Q: The target is the sulfurtransferase TusD from Gammaproteobacteria: MQINLLVTGDAFSSQAGQSALQFARAAIARGHQITQVFFYQDGVTQASDAQVPLADEFDAPHAWSRFARQHDVRLVVCVSAAERRGVLNQEQAIDAGKTVFNVHPDFHIEGLGVMHDASFTADRTVTFK

The starting design is a 63-residue minibinder: RRRREMVIFFDNYYIVSYDEDGEPVVEPERELTEEEKREAEEFYRAFGFDSLEELVRDALGPQ

Predicted starting complex, target first:
């Protein structure tokens, strides 16, 4: 089965990112495919490399990056949700007149239209809040 | 120590909690139609399980 994930929970105040990643690994172990992981609403904070977790906390951007590289999974972040929450790539920072950007480079910032169209590439979407 | 999270399958909101023995309890947030129940069954059957609780236990437990 082709499965997309939608993560809307924050990196530190929610288990959504950790649970989604555990589910993704279990699905792959059972012969399913994870094609894309979408980060929306508060879930866009999973992509920030400007966060400093404690040693025993989920290190979201690096955990997702390792998973994505290992399994060739696309990590997609909603552009408007990211901007409102201070998650920027270099292009967005330049366009907004900012001097800093903080998205982990393995995450792709896209508009909702692109994310919506991509959702038709999977048999099922599973959402974690 | 206990986890509560919301997992949505096919637009169906489910609440996952764990009892005192660490076993997952999966409950829909709202009453489901017969079609929605059938879709959930097809999903956990595709993973080789007989319930969402078994799927959640395999994927997320033990914590």
């Amino acid at each position: 089965m082709q499965i997309n994930l939608l993560v809307t929970g924050d990196a530190f105040s929610s288990q959504a990112g950790q649970s989604a990643l555990q589910f993704a690994r279990a699905a792959i172990a059972r012969g399913h495919q994870i094609t894309q992981v979408f980060f929306y609403q508060d879930g866009v904070t999973q992509a920030s490399d400007a966060q400093v977790p404690l040693a025993d906390e989920f290190d979201a951007p690096h955990a997702w990056s390792r998973f994505a590289r290992q399994h060739d999974v696309r990590l997609v972040v909603c552009v408007s949700a990211a901007e409102r929450r201070g998650v920027l790539n270099q292009e967005q920072a330049i366009d907004a007149g900012k001097t800093v950007f903080n998205v982990h480079p393995d995450f792709h910032i896209e508009g909702l239209g692109v994310m919506h169209d991509a959702s038709f590439t999977a048999d099922r979407t599973v959402t974690f809040k | 120590r206990r986890r509560r999270e919301m997992v949505i399958f096919f637009d169906n909101y489910y609440i996952v909690s764990y009892d005192e023995d660490g076993e997952p309890v999966v409950e829909p947030e709202r009453e489901l139609t017969e079609e929605e129940k059938r879709e959930a069954e097809e999903f956990y059957r595709a993973f080789g399980f007989d319930s969402l609780e078994e799927l959640v236990r395999d994927a997320l437990g033990p914590q």

Where does it sit?

A: Its first strand pairs with the target strand spanning Arg124 to Lys129, while its helices cover a patch around target Phe23, Ala27 and Arg30. Every structure and change in binding here is predicted, not measured.

Q: The first candidate edits the binder with Met6→Phe, Tyr13→Glu, Phe43→Tyr and Leu60→Gln. Met6 pairs with target Lys129, Tyr13 has no steady contact, and Phe43 and Leu60 both touch target Phe23. Should it bind worse than the start?

A: Yes, it should bind far worse, and no reliable pose emerges. Polar groups may suit the Phe23 patch poorly, but the four edits cannot be separated.

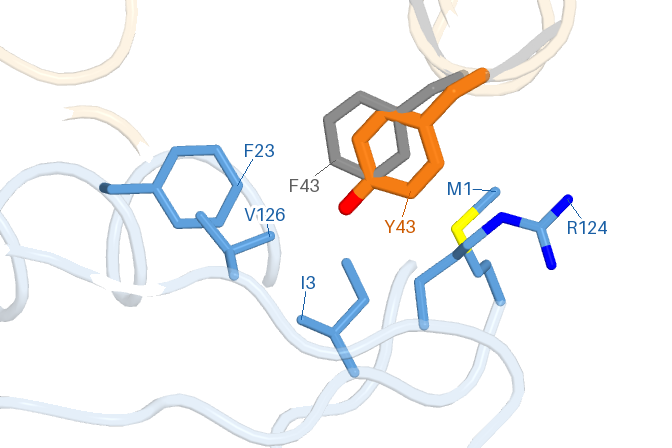
Phe43→Tyr is overlaid on the earlier pose, with the old side chain gray, the new one orange and target residues, including Phe23 and Val126, blue. Dashes in these pictures mark polar contacts in a single prediction; the text follows the consensus of the predictions, so the two can differ.

Q: Are Phe47→Trp and Asp58→Lys favourable? Phe47 lies against target Ile3, Phe23, Ala27 and His32, and Asp58 forms a salt bridge with target Arg30.

A: Yes, the pair is predicted to be favourable and gives the current lead. Trp47 adds packing against target Ala26 and Arg30. Lys58 has no steady partner, and binder Leu55 and Ala59 loosen from target Phe23. The larger ring plausibly outweighs those losses.

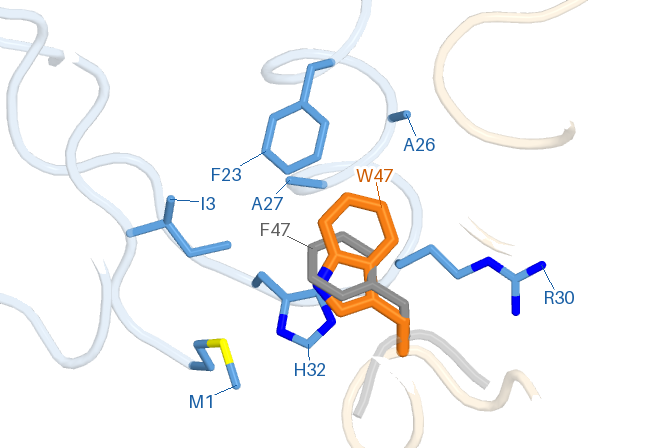
Phe47→Trp is shown among target Ile3, Phe23, Ala26, Ala27, Arg30 and His32.

Q: Is a candidate with Val7→Ala and Ala59→Phe predicted to bind more strongly? Val7 rests on target Phe128, while Ala59 grazes target Gln22, Phe23 and Ala26.

A: No, it is predicted to bind far more weakly, with no dependable placement. Alanine may give up strand packing, or phenylalanine may crowd the target helix.

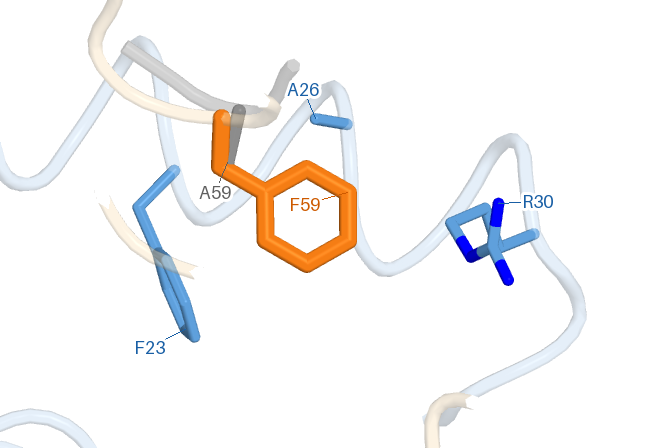
Ala59→Phe is shown beside target Phe23, Ala26 and Arg30.

Q: What does Trp47→Phe alone do to affinity? Trp47 spans the patch from target Ile3 to Ala26 and Arg30.

A: It sharply lowers predicted affinity and leaves the pose uncertain. Since Lys58 remains, this points to tryptophan as the source of the earlier gain, probably through its broader surface.

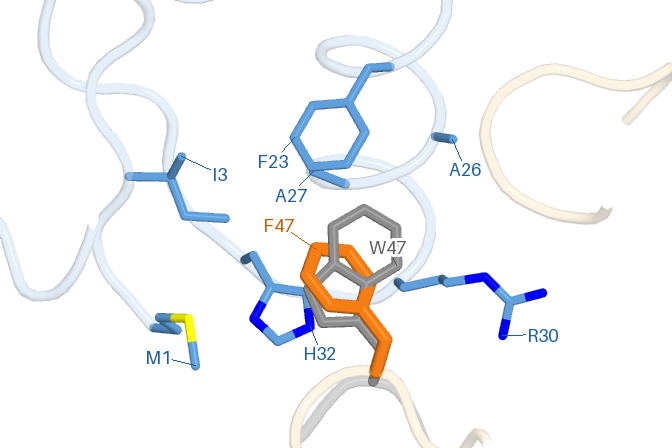
Trp47→Phe is shown with target Ile3, Phe23, Ala26 and Arg30.

Q: Phe9→Glu replaces a ring that touches target Phe23 and Val126. Should it bind worse than the current lead?

A: No, it should bind better, so the edit stays. Glu9 forms a salt bridge with target Lys129 and pairs backbones with target Thr127. The strand appears to shift register: binder Val7 now pairs with target Lys129, binder Ile8 meets target Phe128, and binder Phe10 reaches target Phe23. The charge pair may favour this alignment.

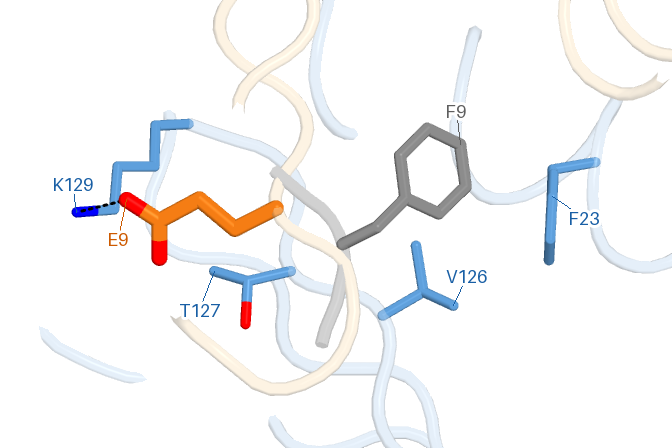
Phe9→Glu is shown with target Phe23, Val126, Thr127 and Lys129.

Q: Are Glu9→Tyr, Asp11→Asn, Glu39→Gln and Ala59→Phe favourable together? Glu9 and Asp11 form salt bridges with target Lys129 and Arg124, respectively. Glu39 also touches that arginine, and Ala59's backbone bonds to target Gln22.

A: No, they are predicted to be very unfavourable, without a trustworthy pose. Removing both salt bridges is a likely cause, though the bulky Phe59 may contribute.

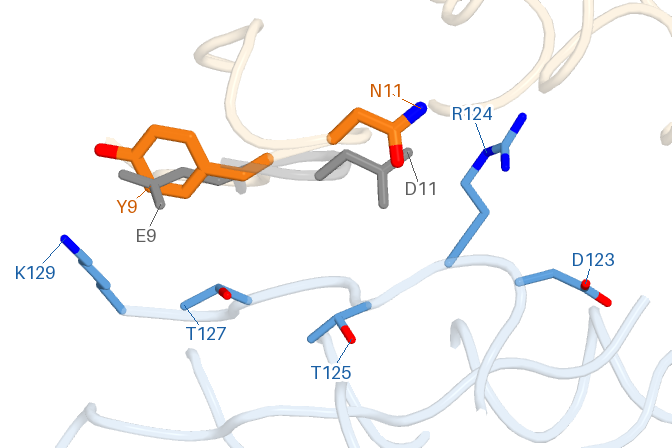
Glu9→Tyr and Asp11→Asn are shown along target Arg124, Thr125, Thr127 and Lys129.

Q: Are Phe10→Met and Glu39→Phe predicted to strengthen binding? Phe10 sits against target Phe23 and Val126, and Glu39 against target Arg124.

A: No, modelled binding is much weaker and the placement unresolved. Flexible methionine may replace the ring poorly, but neither edit is isolated.

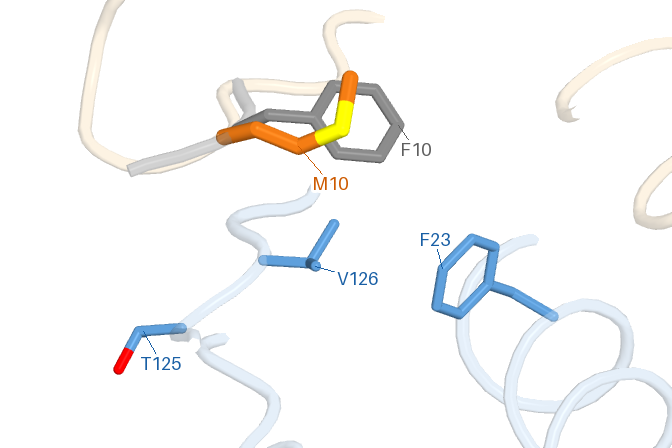
Phe10→Met is shown near target Phe23, Thr125 and Val126.

Q: What do Met6→Leu, Tyr14→Glu, Glu39→Arg and Ala59→Ile do to affinity? Met6 touches target Gln15 and Ser19, Tyr14 has no steady partner, Glu39 meets target Arg124, and Ala59 bonds to target Gln22.

A: They raise predicted affinity, and all four carry forward. Ile59 adds packing against target Phe23, Ala26 and Arg30, while Leu6 keeps target Ser19. Glu14 forms a salt bridge with target Arg124, and Arg39 bonds to target Asp123's backbone, although binder Glu42 loses its salt bridge. Isoleucine may fill space that alanine leaves empty and phenylalanine overfills, but the credit belongs to the group.

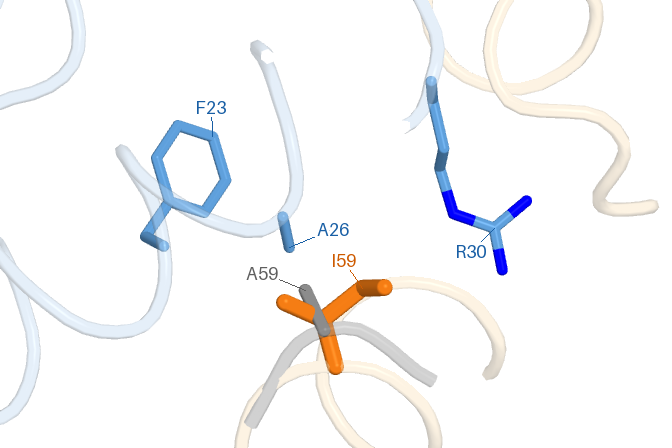
Ala59→Ile is shown beside target Phe23, Ala26 and Arg30.

Q: Should a candidate with Val7→Glu and Asn12→Phe bind worse? Val7 pairs backbones with target Lys129, and Asn12 makes no lasting contact.

A: Yes, it is expected to bind far worse. Glu7 keeps the pairing and Phe12 only brushes target Arg124, but the pose moves. Binder Asp11 loses its salt bridge to that arginine and binder Tyr13 its hydrogen bond, which may explain the drop.

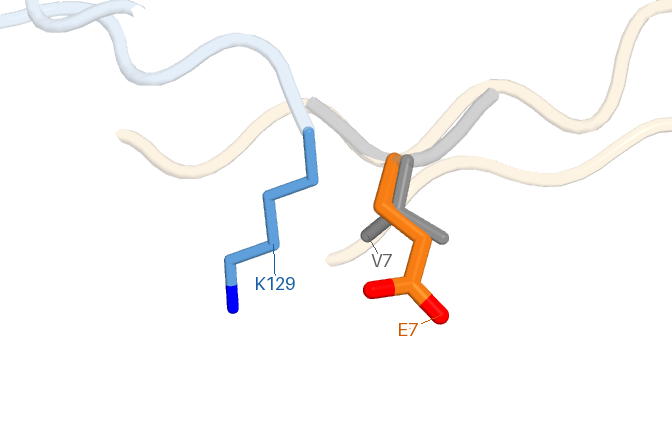
Val7→Glu is shown beside target Lys129.

Q: Is Val7→Glu favourable alongside Lys58→Glu instead? Val7 has that same backbone bond, and Lys58 has no steady partner.

A: No, the prediction is unfavourable. Glu7 still pairs with target Lys129, and Glu58 gains nothing. Binder Arg1 and Tyr13 lose contact with target Glu57 and Arg124, respectively, but the edited residues' own contacts offer no explanation.

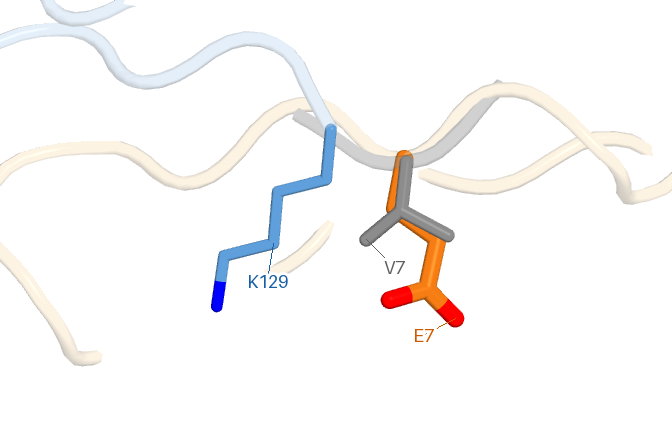
Val7→Glu is shown with target Lys129.

Q: Are Val7→Glu, Glu29→Leu and Trp47→Phe predicted to strengthen binding? Val7 pairs with target Lys129, Glu29 has no stable contact, and Trp47 covers the target's Phe23 patch.

A: No, computed binding is far weaker. Glu7 adds packing against target Lys129 and Leu29 finds no partner, while Phe47 gives up packing against target Ala26 and Arg30. The binder shifts, and its Glu42 replaces its Glu14 in bridging to target Arg124. Reduced packing may contribute.

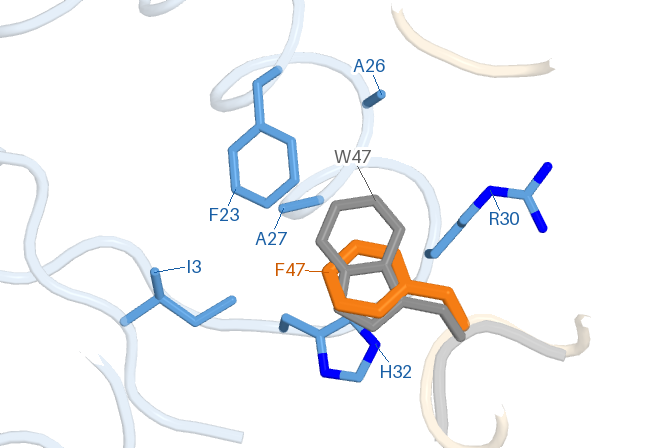
Trp47→Phe is shown among target Phe23, Ala26, Arg30 and His32.

Q: What do Ser17→Thr, Glu29→Leu and Trp47→Phe do to affinity? Of the old residues, only Trp47 steadily touches the target, at that same patch.

A: They raise predicted affinity, making this the current lead. Thr17 and Leu29 have no steady contacts, and Phe47 keeps all of tryptophan's partners except target Ala26. Binder Arg39 settles against target Arg124 despite their like charges, while binder Tyr13 and Glu14 lose their bonds to it. The contacts do not explain the gain, but phenylalanine is evidently workable in this setting.

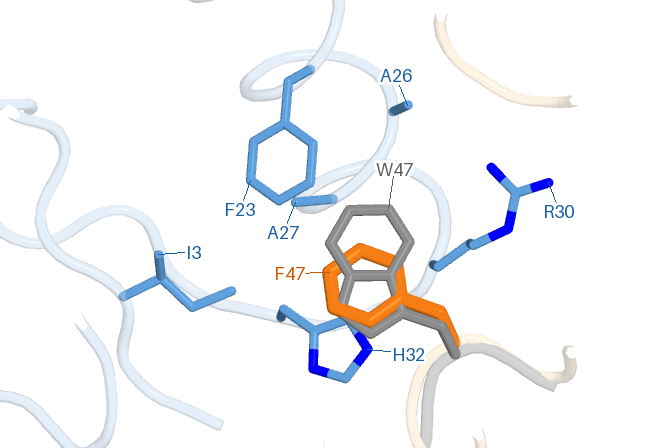
Trp47→Phe is shown with target Ile3, Phe23, Ala26 and Arg30.

Q: Should Val7→Leu with Phe47→Tyr bind worse? Val7 bonds to and leans on target Lys129, and Phe47's partners include target Ile3, Phe23 and Ala27.

A: Yes, it should bind far worse, and no convincing pose appears. Tyrosine's hydroxyl may be costly to bury in this largely nonpolar patch, though leucine could share the blame.

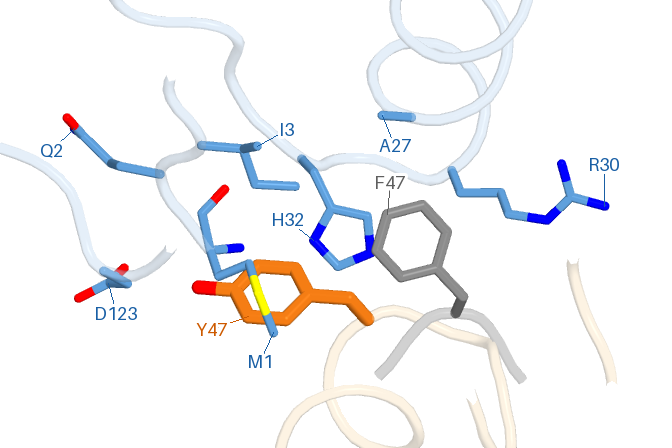
Phe47→Tyr is overlaid on the earlier pose near target Ile3, Ala27, Arg30 and His32.

Q: Is Glu42→Pro favourable? In the current lead, Glu42 forms a salt bridge with target Arg124.

A: No, it is predicted to be strongly unfavourable. Pro42 loses the bridge and merely grazes target Met1, and binder Arg3, Arg4 and Asp11 also lose contacts. Proline lacks a backbone amide hydrogen, so it probably disturbs the binder's first helix too.

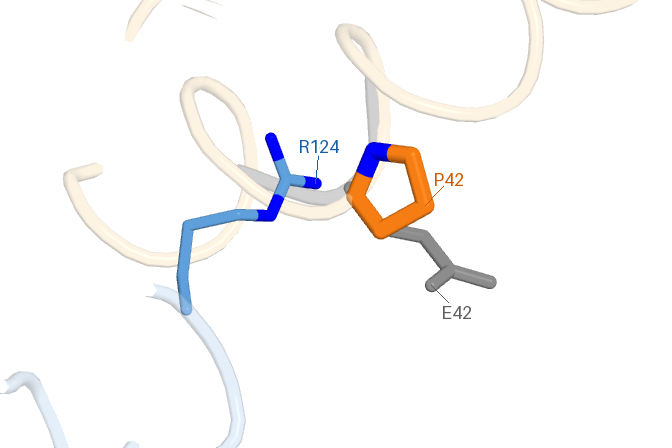
Glu42→Pro is shown near target Arg124.

Q: Is a candidate with Val7→Glu and Phe47→Trp predicted to bind more strongly? Val7 lies against target Lys129, and Phe47 on the target's Phe23 patch.

A: Yes, it is predicted to bind more strongly, and both edits stay. Glu7 keeps only the backbone bond, while Trp47 regains target Ala26. Binder Phe10 and Ile59 gain packing against target Phe23 and Arg30, respectively. Fuller packing is the likelier cause, since earlier Glu7 candidates fare poorly, but the pair is not separated here.

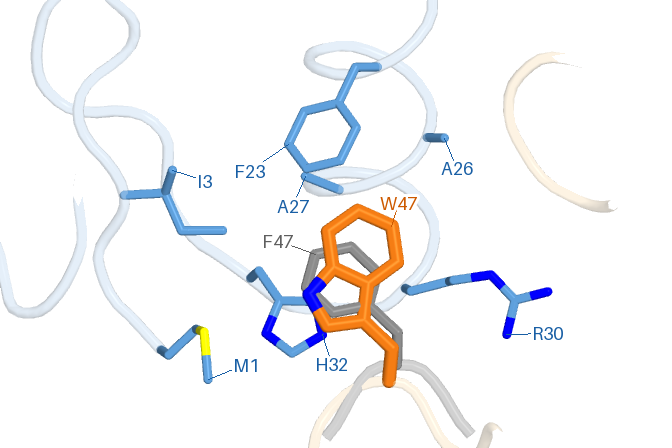
Phe47→Trp is shown among target Phe23, Ala26, Ala27 and Arg30.

Q: What do Asp11→Glu, Ala40→Tyr, Ile59→Arg and Leu60→Ala do to affinity? Asp11 bonds to target Arg124 and Thr125, Ala40 skims that arginine, and Ile59 and Leu60 contact target Gln22 and Phe23.

A: They greatly lower predicted affinity, leaving no reliable pose. Arginine and alanine probably strip hydrophobic cover from target Phe23, and the longer glutamate may misplace the bonds that Asp11 makes.

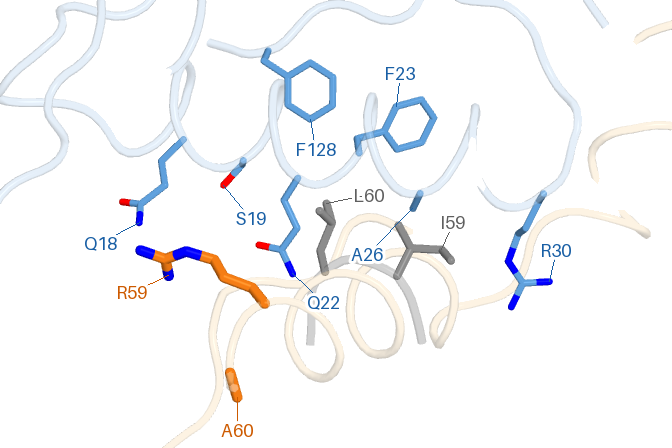
Ile59→Arg and Leu60→Ala are overlaid on the earlier pose near target Gln22, Phe23, Ala26 and Arg30.

Q: Which design is best overall?

A: The current lead, which is predicted to bind far better than the start. It carries Met6→Leu, Val7→Glu, Phe9→Glu, Tyr14→Glu, Ser17→Thr, Glu29→Leu, Glu39→Arg, Phe47→Trp, Asp58→Lys and Ala59→Ile.

Its sequence is: RRRRELEIEFDNYEIVTYDEDGEPVVEPLRELTEEEKRRAEEFYRAWGFDSLEELVRKILGPQ

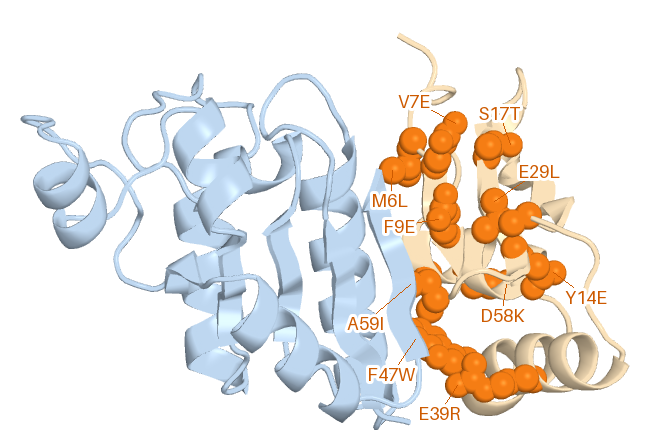
The final complex shows the target in pale blue and the binder in pale orange, with side chains that differ from the start as orange spheres.

Q: What does this target want from a binder?

A: The predictions favour a strand whose positions 7, 9 and 11 pair backbones with target Lys129, Thr127 and Thr125. Acidic binder residues Glu9 and Asp11 complement target Lys129 and Arg124, with hydrophobic binder Ile8 and Phe10 alongside.

They also favour nonpolar cover around target Phe23: binder Phe43, aliphatic Ile59 and Leu60, and an aromatic ring at 47, where tryptophan reaches furthest and phenylalanine's success depends on the surrounding sequence.

They argue against proline at binder position 42. Less certainly, because those edits come in groups, they discourage hydroxyls on rings 43 and 47, phenylalanine or arginine at 59, and small or polar residues at 60.